# A nanobody at the surface of a bacterial DUF7832 protein

The nanobody studied here covered a largely helical surface of a bacterial DUF7832 domain-containing protein. On one side, a tryptophan-bearing helix near the amino terminus led into a polar loop. On the other, tyrosine-rich helices lay among acidic side chains. All structures were computed, and every change in binding was predicted rather than measured.

Target sequence: MAIDRIDWHSGAENFPADLPLEAGGTHIGMFIAWVINNNLEGVLHQTDSPESVGKVKSRQMTGTEFLIKECDEKFWEDDLNPEGFEFAKHYYESNAYYGDYEAALVTTEPTLYHVQDTWENYNKLSPYIDFAFKKWRKAKSKRWWQFW

Starting nanobody: EVQLVESGGGVVQPGRSLRLSCAASGFIFSYFAMHWVRQAPGKGLEWIGNIDKKGNTQYNPSLKSLVTISRDDSTNTLYLQMNSLRAEDTAIYYCARPPFGAIFGPSNIDYLHYWGKGTLVTVSS

Here is the predicted structure of the unmutated complex.
């Protein structure tokens, strides 16, 4: 099952008519860029798309461009390695990510879809994801060791 | 895990009112637009309406005078009030959550990502 898709947003009732359809994928792409920068992408991308993975890491390609080019505009479980998928279930699917996305980027924009797909915006967002990941990973590690 | 549990269904006489509840867990309820959808026996899915995170509602025009959607973010509960029930309102009633910040209407209910198991309402004379 897909975690998210561009067409779920570009086909939504609240999608602004004045935006290109790929604007429905900016929030997805930002998360994918973070995943790649933290080596949480699935083995499929490491073997079949290493050039694009490298371009995301060097900021020559955005996560949204990666989503479109390499993921057919769909964000799947298989785009993540096992740890990345477990984190996405915790953070993305619970929508804690949306809360952080709004707090970081949707302060002056009319809608979440108006956020521009830029590395400047990624830099504003990525500390929120970093914090959530470190907190999740610490809680996971503590439970494993301490059985609490 | 995301869970949606509908309740309040049952047998009711025509002309009566009924309130359905949807208890949400496993996600931050206050961040989502929420939706009600129903399916009459042998029929397809019918969108009833939505309520956004600010409390604004949209309704199926054919049902607008009969239904009210509300939410209580303090108890993570979505409500559907139905008035002046008719035999054609017999259906399984579902609450549903969209992905991320999307809001859906009648043409895109297939994109609703998480669904409850439904609660049956039977309107019989």
């Amino acid at each position: 099952m897909a975690i998210d898709r561009i067409d779920w947003h570009s086909g939504a009732e609240n999608f602004p008519a004045d935006l290109p359809l790929e604007a429905g994928g900016t929030h997805i792409g930002m998360f994918i860029a973070w995943v790649i920068n933290n080596n949480l992408e699935g083995v499929l991308h490491q073997t079949d798309s290493p050039e694009s993975v490298g371009k995301v890491k060097s900021r020559q390609m955005t996560g949204t461009e990666f989503l479109i080019k390499e993921c057919d505009e769909k964000f799947w479980e298989d785009d993540l390695n096992p740890e990345g998928f477990e984190f996405a279930k915790h953070y993305y699917e619970s929508n804690a990510y949306y809360g952080d996305y709004e707090a970081a980027l949707v302060t002056t924009e009319p809608t979440l879809y108006h956020v521009q797909d830029t590395w400047e915006n990624y830099n504003k967002l990525s500390p929120y994801i970093d914090f959530a990941f470190k907190k999740w990973r610490k809680a996971k590690s503590k439970r494993w060791w301490q059985f609490w | 895990e995301v869970q949606l549990v509908e309740s309040g269904g049952g047998v009711v006489q025509p002309g009566r009112s009924l309130r359905l509840s949807c208890a949400a867990s496993g996600f931050i309820f206050s961040y989502f637009a929420m939706h009600w959808v129903r399916q009459a026996p042998g029929k397809g899915l019918e969108w009833i309406g939505n309520i956004d995170k600010k409390g604004n509602t949209q309704y199926n025009p054919s049902l607008k005078s009969l239904v009210t959607i509300s939410r209580d973010d303090s108890t993570n509960t979505l409500y559907l009030q139905m008035n002046s029930l008719r035999a054609e309102d017999t259906a399984i009633y579902y609450c549903a959550r969209p992905p991320f910040g999307a809001i859906f209407g009648p043409s895109n209910i297939d994109y609703l990502h998480y669904w409850g198991k439904g609660t049956l309402v039977t309107v019989s004379s």

Numbering is sequential along each chain and follows no antibody scheme. Residues belong to the binder unless identified as the target's.

In the starting model, CDR3 placed Phe100 among target His9, His27, Tyr92, Tyr97, Tyr98, Tyr101 and Leu112, while Pro99, Phe104, Tyr111 and His113 gathered around target Trp8. CDR1 lay along target Ser94 to Gly99. Each round mutated the parent, meaning the best design so far, and was compared with it.

## I103M and F104S

The CDR3 mutations I103M and F104S weakened predicted binding and were discarded. Ile103 had formed backbone hydrogen bonds with target Glu13 and Asn14, and Phe104 had rested against target Trp8 and Ala12. The variant could not be placed reliably, so a loss of nonpolar packing with serine was only a possible explanation.

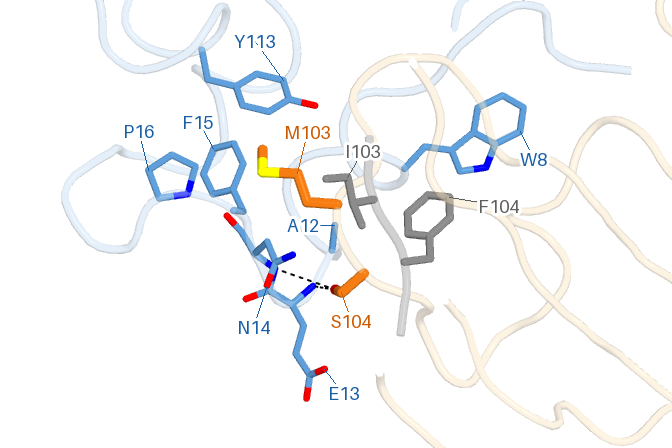
I103M and F104S near target Trp8, Ala12, Glu13 and Asn14, with old side chains gray, new ones orange and target residues blue. Only one of the repeated predictions is pictured each time, with dashes for its possible hydrogen bonds; the text goes by what most predictions agree on, which may be fewer bonds.

## Q58K and Y114N

With Q58K in CDR2 and Y114N in CDR3, predicted binding was stronger, and this variant became the parent. Neither residue at position 58 touched the target consistently, and Asn114 gave up the tyrosine's hydrogen bond to target Glu93. The contacts did not explain the gain, although added positive charge may have suited this acidic surface.

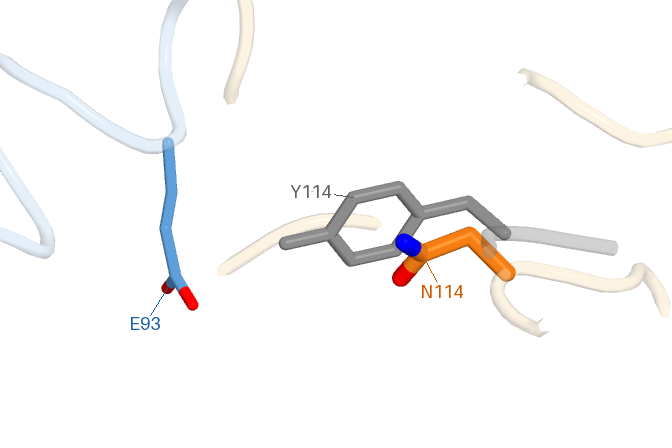
Y114N beside target Glu93.

## P106E and N114Y

Combining P106E with the reversion N114Y, both in CDR3, gave weaker predicted binding, and the parent stood. Tyr114 recovered its hydrogen bond to target Glu93 and Lys58 formed a salt bridge with target Glu13, but Phe100 lost contact with target Tyr92. Glu106, like the proline, only grazed target Glu13. Removing proline's backbone constraint may have loosened the loop.

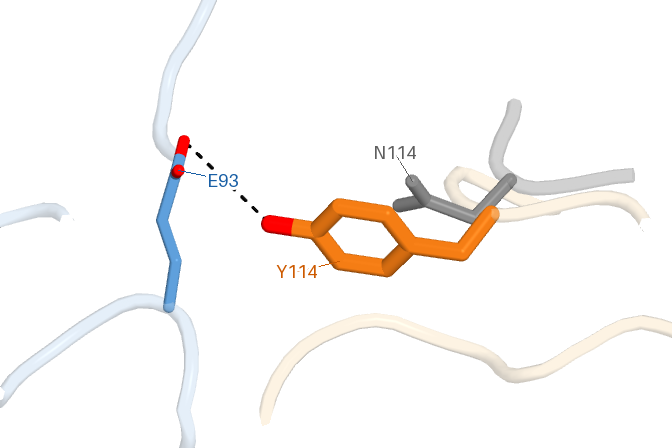
N114Y beside target Glu93.

## N108D and H113Q

Predicted binding became much weaker with N108D and H113Q in CDR3, and the pair was dropped. Asn108 had hydrogen-bonded to the backbone of target Gly11, and His113 had lain against target Trp8. No dependable model of the complex emerged. Aspartate lacks asparagine's side-chain donor and might have been unable to keep that bond.

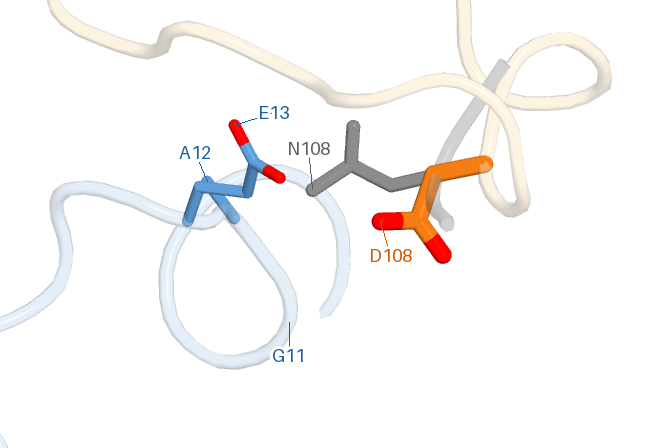
N108D near target Gly11, Ala12 and Glu13.

## F104I and H113Q

Paired with F104I, also in CDR3, H113Q gave stronger predicted binding, and both were carried forward. Ile104 kept the contact with target Ala12 but left target Trp8, which Gln113 still touched. New hydrogen bonds joined Asn50 to target Glu13 and the Phe100 backbone to target His9, while Tyr111 reached target Asp7. The smaller hydrophobic residue may have let the loop settle. The tolerance of Gln113 here also pointed toward N108D as the previous round's liability.

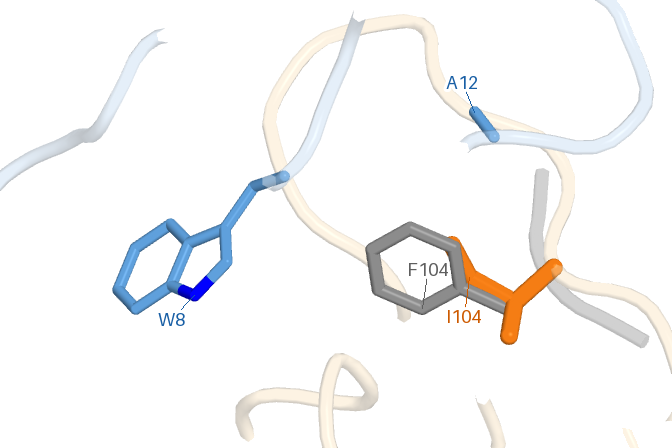
F104I beside target Trp8 and Ala12.

## I104M and Y111R

The CDR3 pair I104M and Y111R made predicted binding far weaker and was rejected. Met104 still touched target Ala12. Tyr111 had covered target Asp7, Trp8 and Gly11; arginine kept the tryptophan contact and hydrogen-bonded to the aspartate's backbone, but left the glycine. Asn50 also lost its bond to target Glu13. A flexible, charged chain was plausibly a poor substitute for a broad ring.

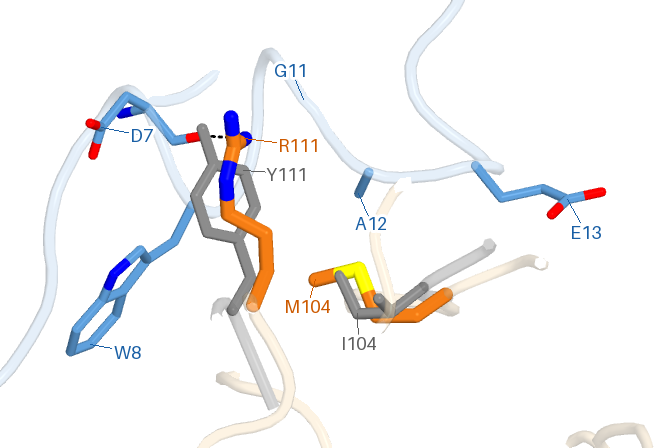
Y111R and I104M near target Asp7, Trp8, Gly11 and Ala12.

## F32Y and G101E

F32Y in CDR1 with G101E in CDR3 sharply weakened predicted binding, leaving the parent in place. Phe32 had contacted target Asn95, and the Gly101 backbone had hydrogen-bonded to target Asn14. The variant's placement was uncertain, but glutamate could have crowded the loop or been repelled by nearby target Glu102.

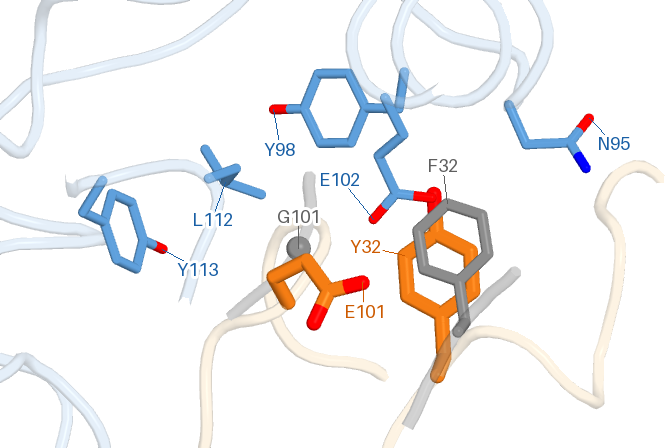
G101E and F32Y with target Asn95, Tyr98, Glu102 and Leu112.

## K53L and I104E

Much weaker predicted binding followed K53L in CDR2 and I104E in CDR3, so neither was kept. Lys53 had made a hydrogen bond to target Tyr98 and a salt bridge to target Glu102, neither possible for a leucine side chain. Glutamate introduced charge where Ile104 had met the methyl group of target Ala12. Either could have mattered, and no reliable binding arrangement was found.

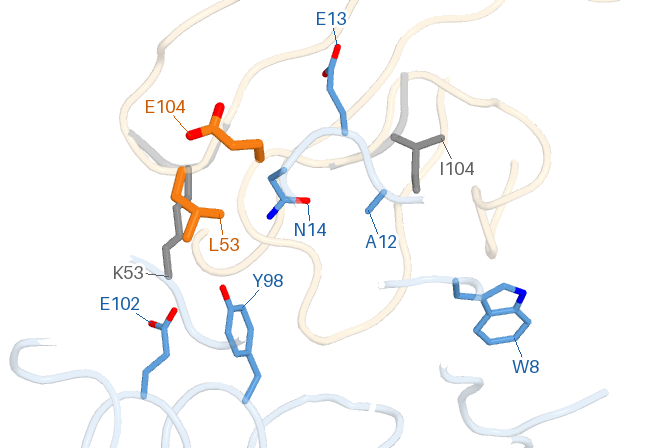
I104E and K53L, overlaid on the parent's pose, near target Ala12, Glu13, Tyr98 and Glu102.

## I28Y and G101Q

The variant carrying I28Y in CDR1 and G101Q in CDR3 was predicted to bind far more weakly and was set aside. Ile28 had rested on target Ala96, and Gly101 had bonded to target Asn14; the new contacts could not be established. A second setback at position 101, now without added charge, suggested a need for glycine's size or flexibility, although both rounds included another mutation.

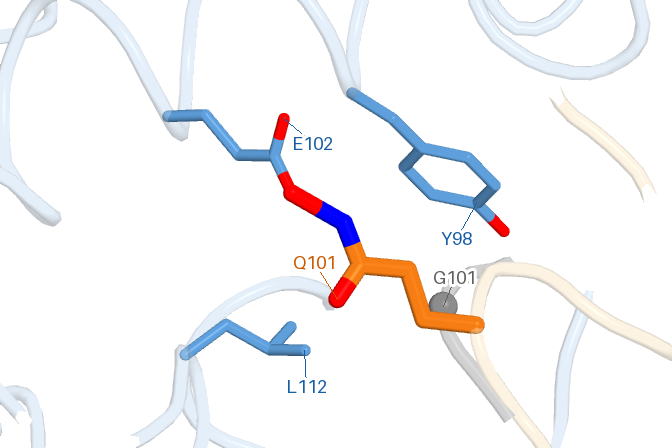
G101Q near target Tyr98, Glu102 and Leu112.

## G105S and Y111R

Together, G105S and Y111R in CDR3 greatly weakened predicted binding, and the parent was retained. Ser105 pressed against target Glu13, which glycine had only brushed, but Arg111 again failed to cover target Gly11. The Asn50 hydrogen bond, the Lys53 salt bridge and the contact of Tyr31 with target Gly99 disappeared. Two large losses sharing Y111R implicated the arginine without isolating it.

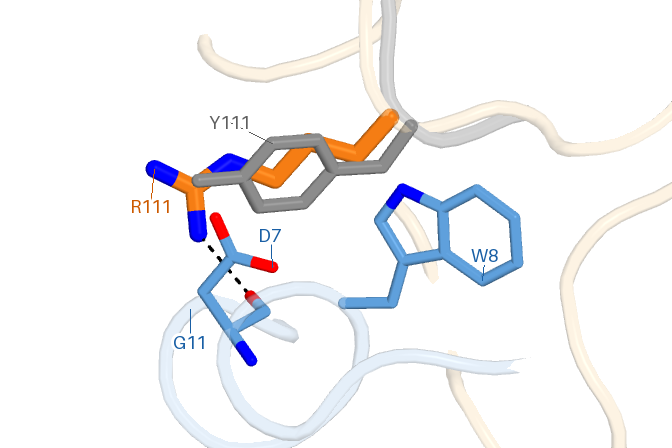
Y111R beside target Asp7, Trp8 and Gly11.

## I104H and N108T

After I104H and N108T in CDR3, predicted binding was much weaker, and both were abandoned. The parent's residues had packed against target Ala12 and bonded to target Gly11, respectively, whereas the variant yielded no trustworthy pose. Histidine may have been too polar for the first contact, or threonine too short for the second.

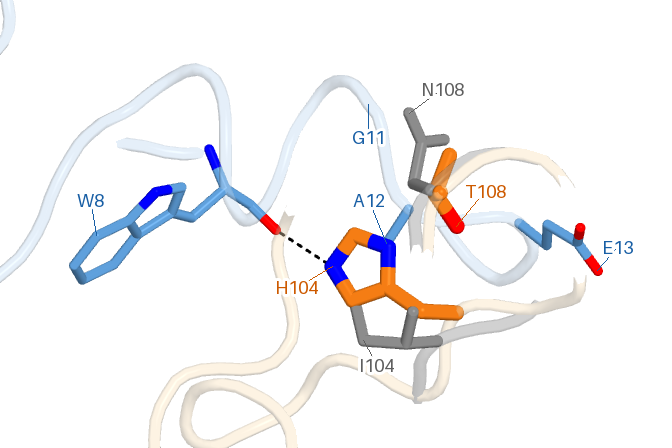
I104H and N108T near target Trp8, Gly11 and Ala12.

## K53R and F100W

K53R in CDR2 and F100W in CDR3 left predicted binding essentially unchanged, so the parent remained. Arg53 preserved the salt bridge to target Glu102 but not the bond to target Tyr98. Trp100 touched target Tyr98, Glu102 and Leu112, giving up much of phenylalanine's aromatic surroundings. A salt bridge from Lys58 to target Glu13 and a backbone hydrogen bond from Gly101 to target Tyr113 may have compensated.

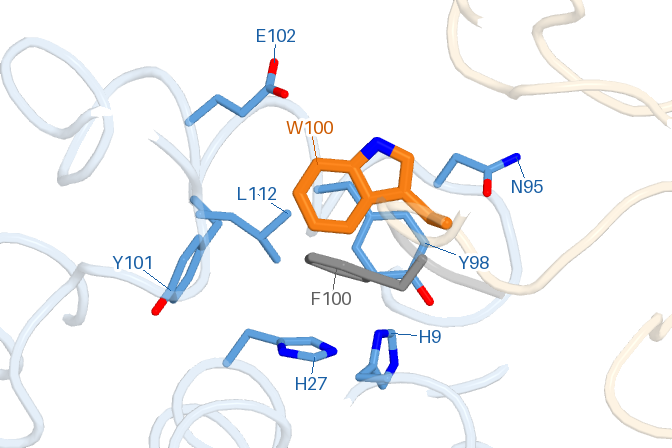
F100W among target His9, His27, Tyr98, Tyr101, Glu102 and Leu112.

## F32I and G105D

Introducing F32I in CDR1 and G105D in CDR3 weakened predicted binding, and neither was adopted. Ile32 scarcely reached target Asn95, while Asp105 lay against target Glu13, where the like charges probably repelled. Although Val2 and Ile103 gained contacts, Asn50 lost its bond to that glutamate, and Tyr31 left target Tyr98 and Gly99.

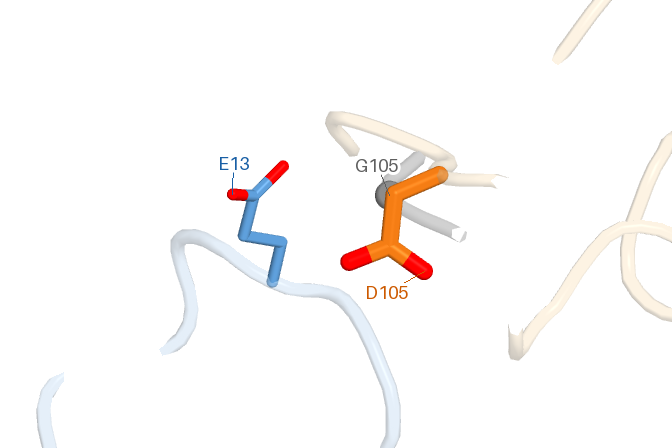
G105D beside target Glu13.

## I103T and I104V

Predicted binding was weaker with I103T and I104V in CDR3, and the parent stayed. Thr103 preserved isoleucine's contacts with target Glu13 and Asn14, but the shorter Val104 no longer reached target Ala12. Asn108 lost its bond to target Gly11, and Phe100 its contact with target Tyr101. These losses apparently outweighed a new salt bridge between Lys58 and target Glu13.

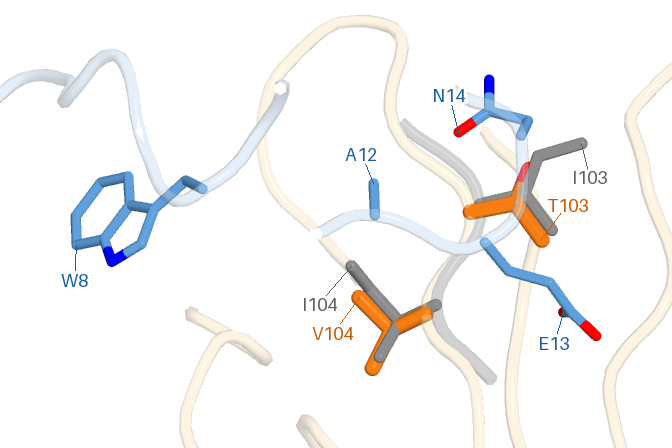
I103T and I104V near target Ala12, Glu13 and Asn14.

## F32S and N114Y

F32S in CDR1 and N114Y in CDR3 produced much stronger predicted binding, and both were kept. Ser32 made only glancing contact with target Asn95, against which Ile28 now packed. Tyr114 and framework Val2 both met target Glu93, although Phe100 lost its backbone bond to target His9. Because N114Y had earlier accompanied a loss, its value probably depended on context. A small residue at position 32 may have allowed a closer fit.

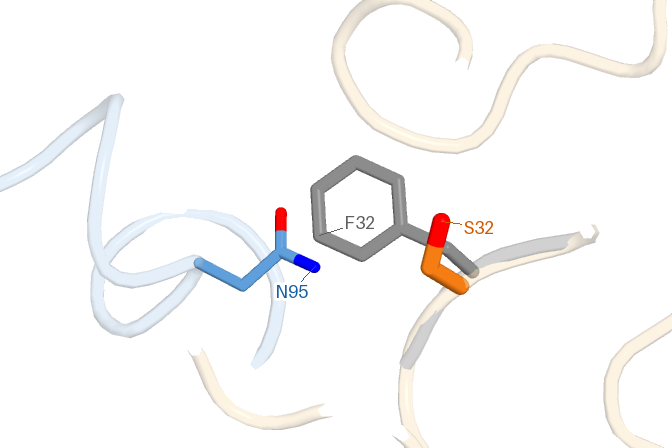
F32S beside target Asn95.

## The design carrying F32S, Q58K, F104I and H113Q

This last variant was the best overall, with far stronger predicted binding than the start and a confidently modelled interface. Position 114 had returned to its original tyrosine.

Final nanobody: EVQLVESGGGVVQPGRSLRLSCAASGFIFSYSAMHWVRQAPGKGLEWIGNIDKKGNTKYNPSLKSLVTISRDDSTNTLYLQMNSLRAEDTAIYYCARPPFGAIIGPSNIDYLQYWGKGTLVTVSS

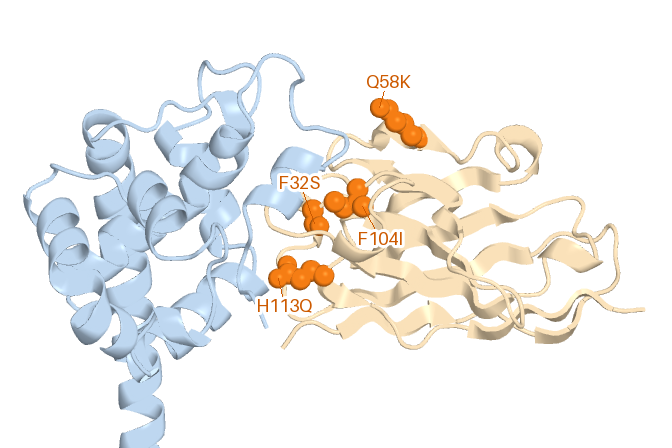
The final complex, with the target pale blue, the binder pale orange and side chains differing from the start as orange spheres.

Because mutations came in pairs, preferences at single positions remained inferences. The predictions favored an aromatic residue at 100 within the target's tyrosine-rich patch, a positive residue at 53 facing target Glu102, and Pro99, Tyr111 and Gln113 around target Trp8. Along target Gly11 to Asn14, they favored glycine at 101, backbone hydrogen bonds from 103, hydrophobic isoleucine at 104 and asparagine's amide at 108. Across the site, small Ser32 together with Tyr114 suited an interface in which Phe27, Ile28 and Tyr31 supplied the CDR1 packing.

The predictions argued against long side chains at 101, arginine at 111, polar or undersized residues at 104, loss of charge at 53, and added acidic residues near target Glu13 or Glu102.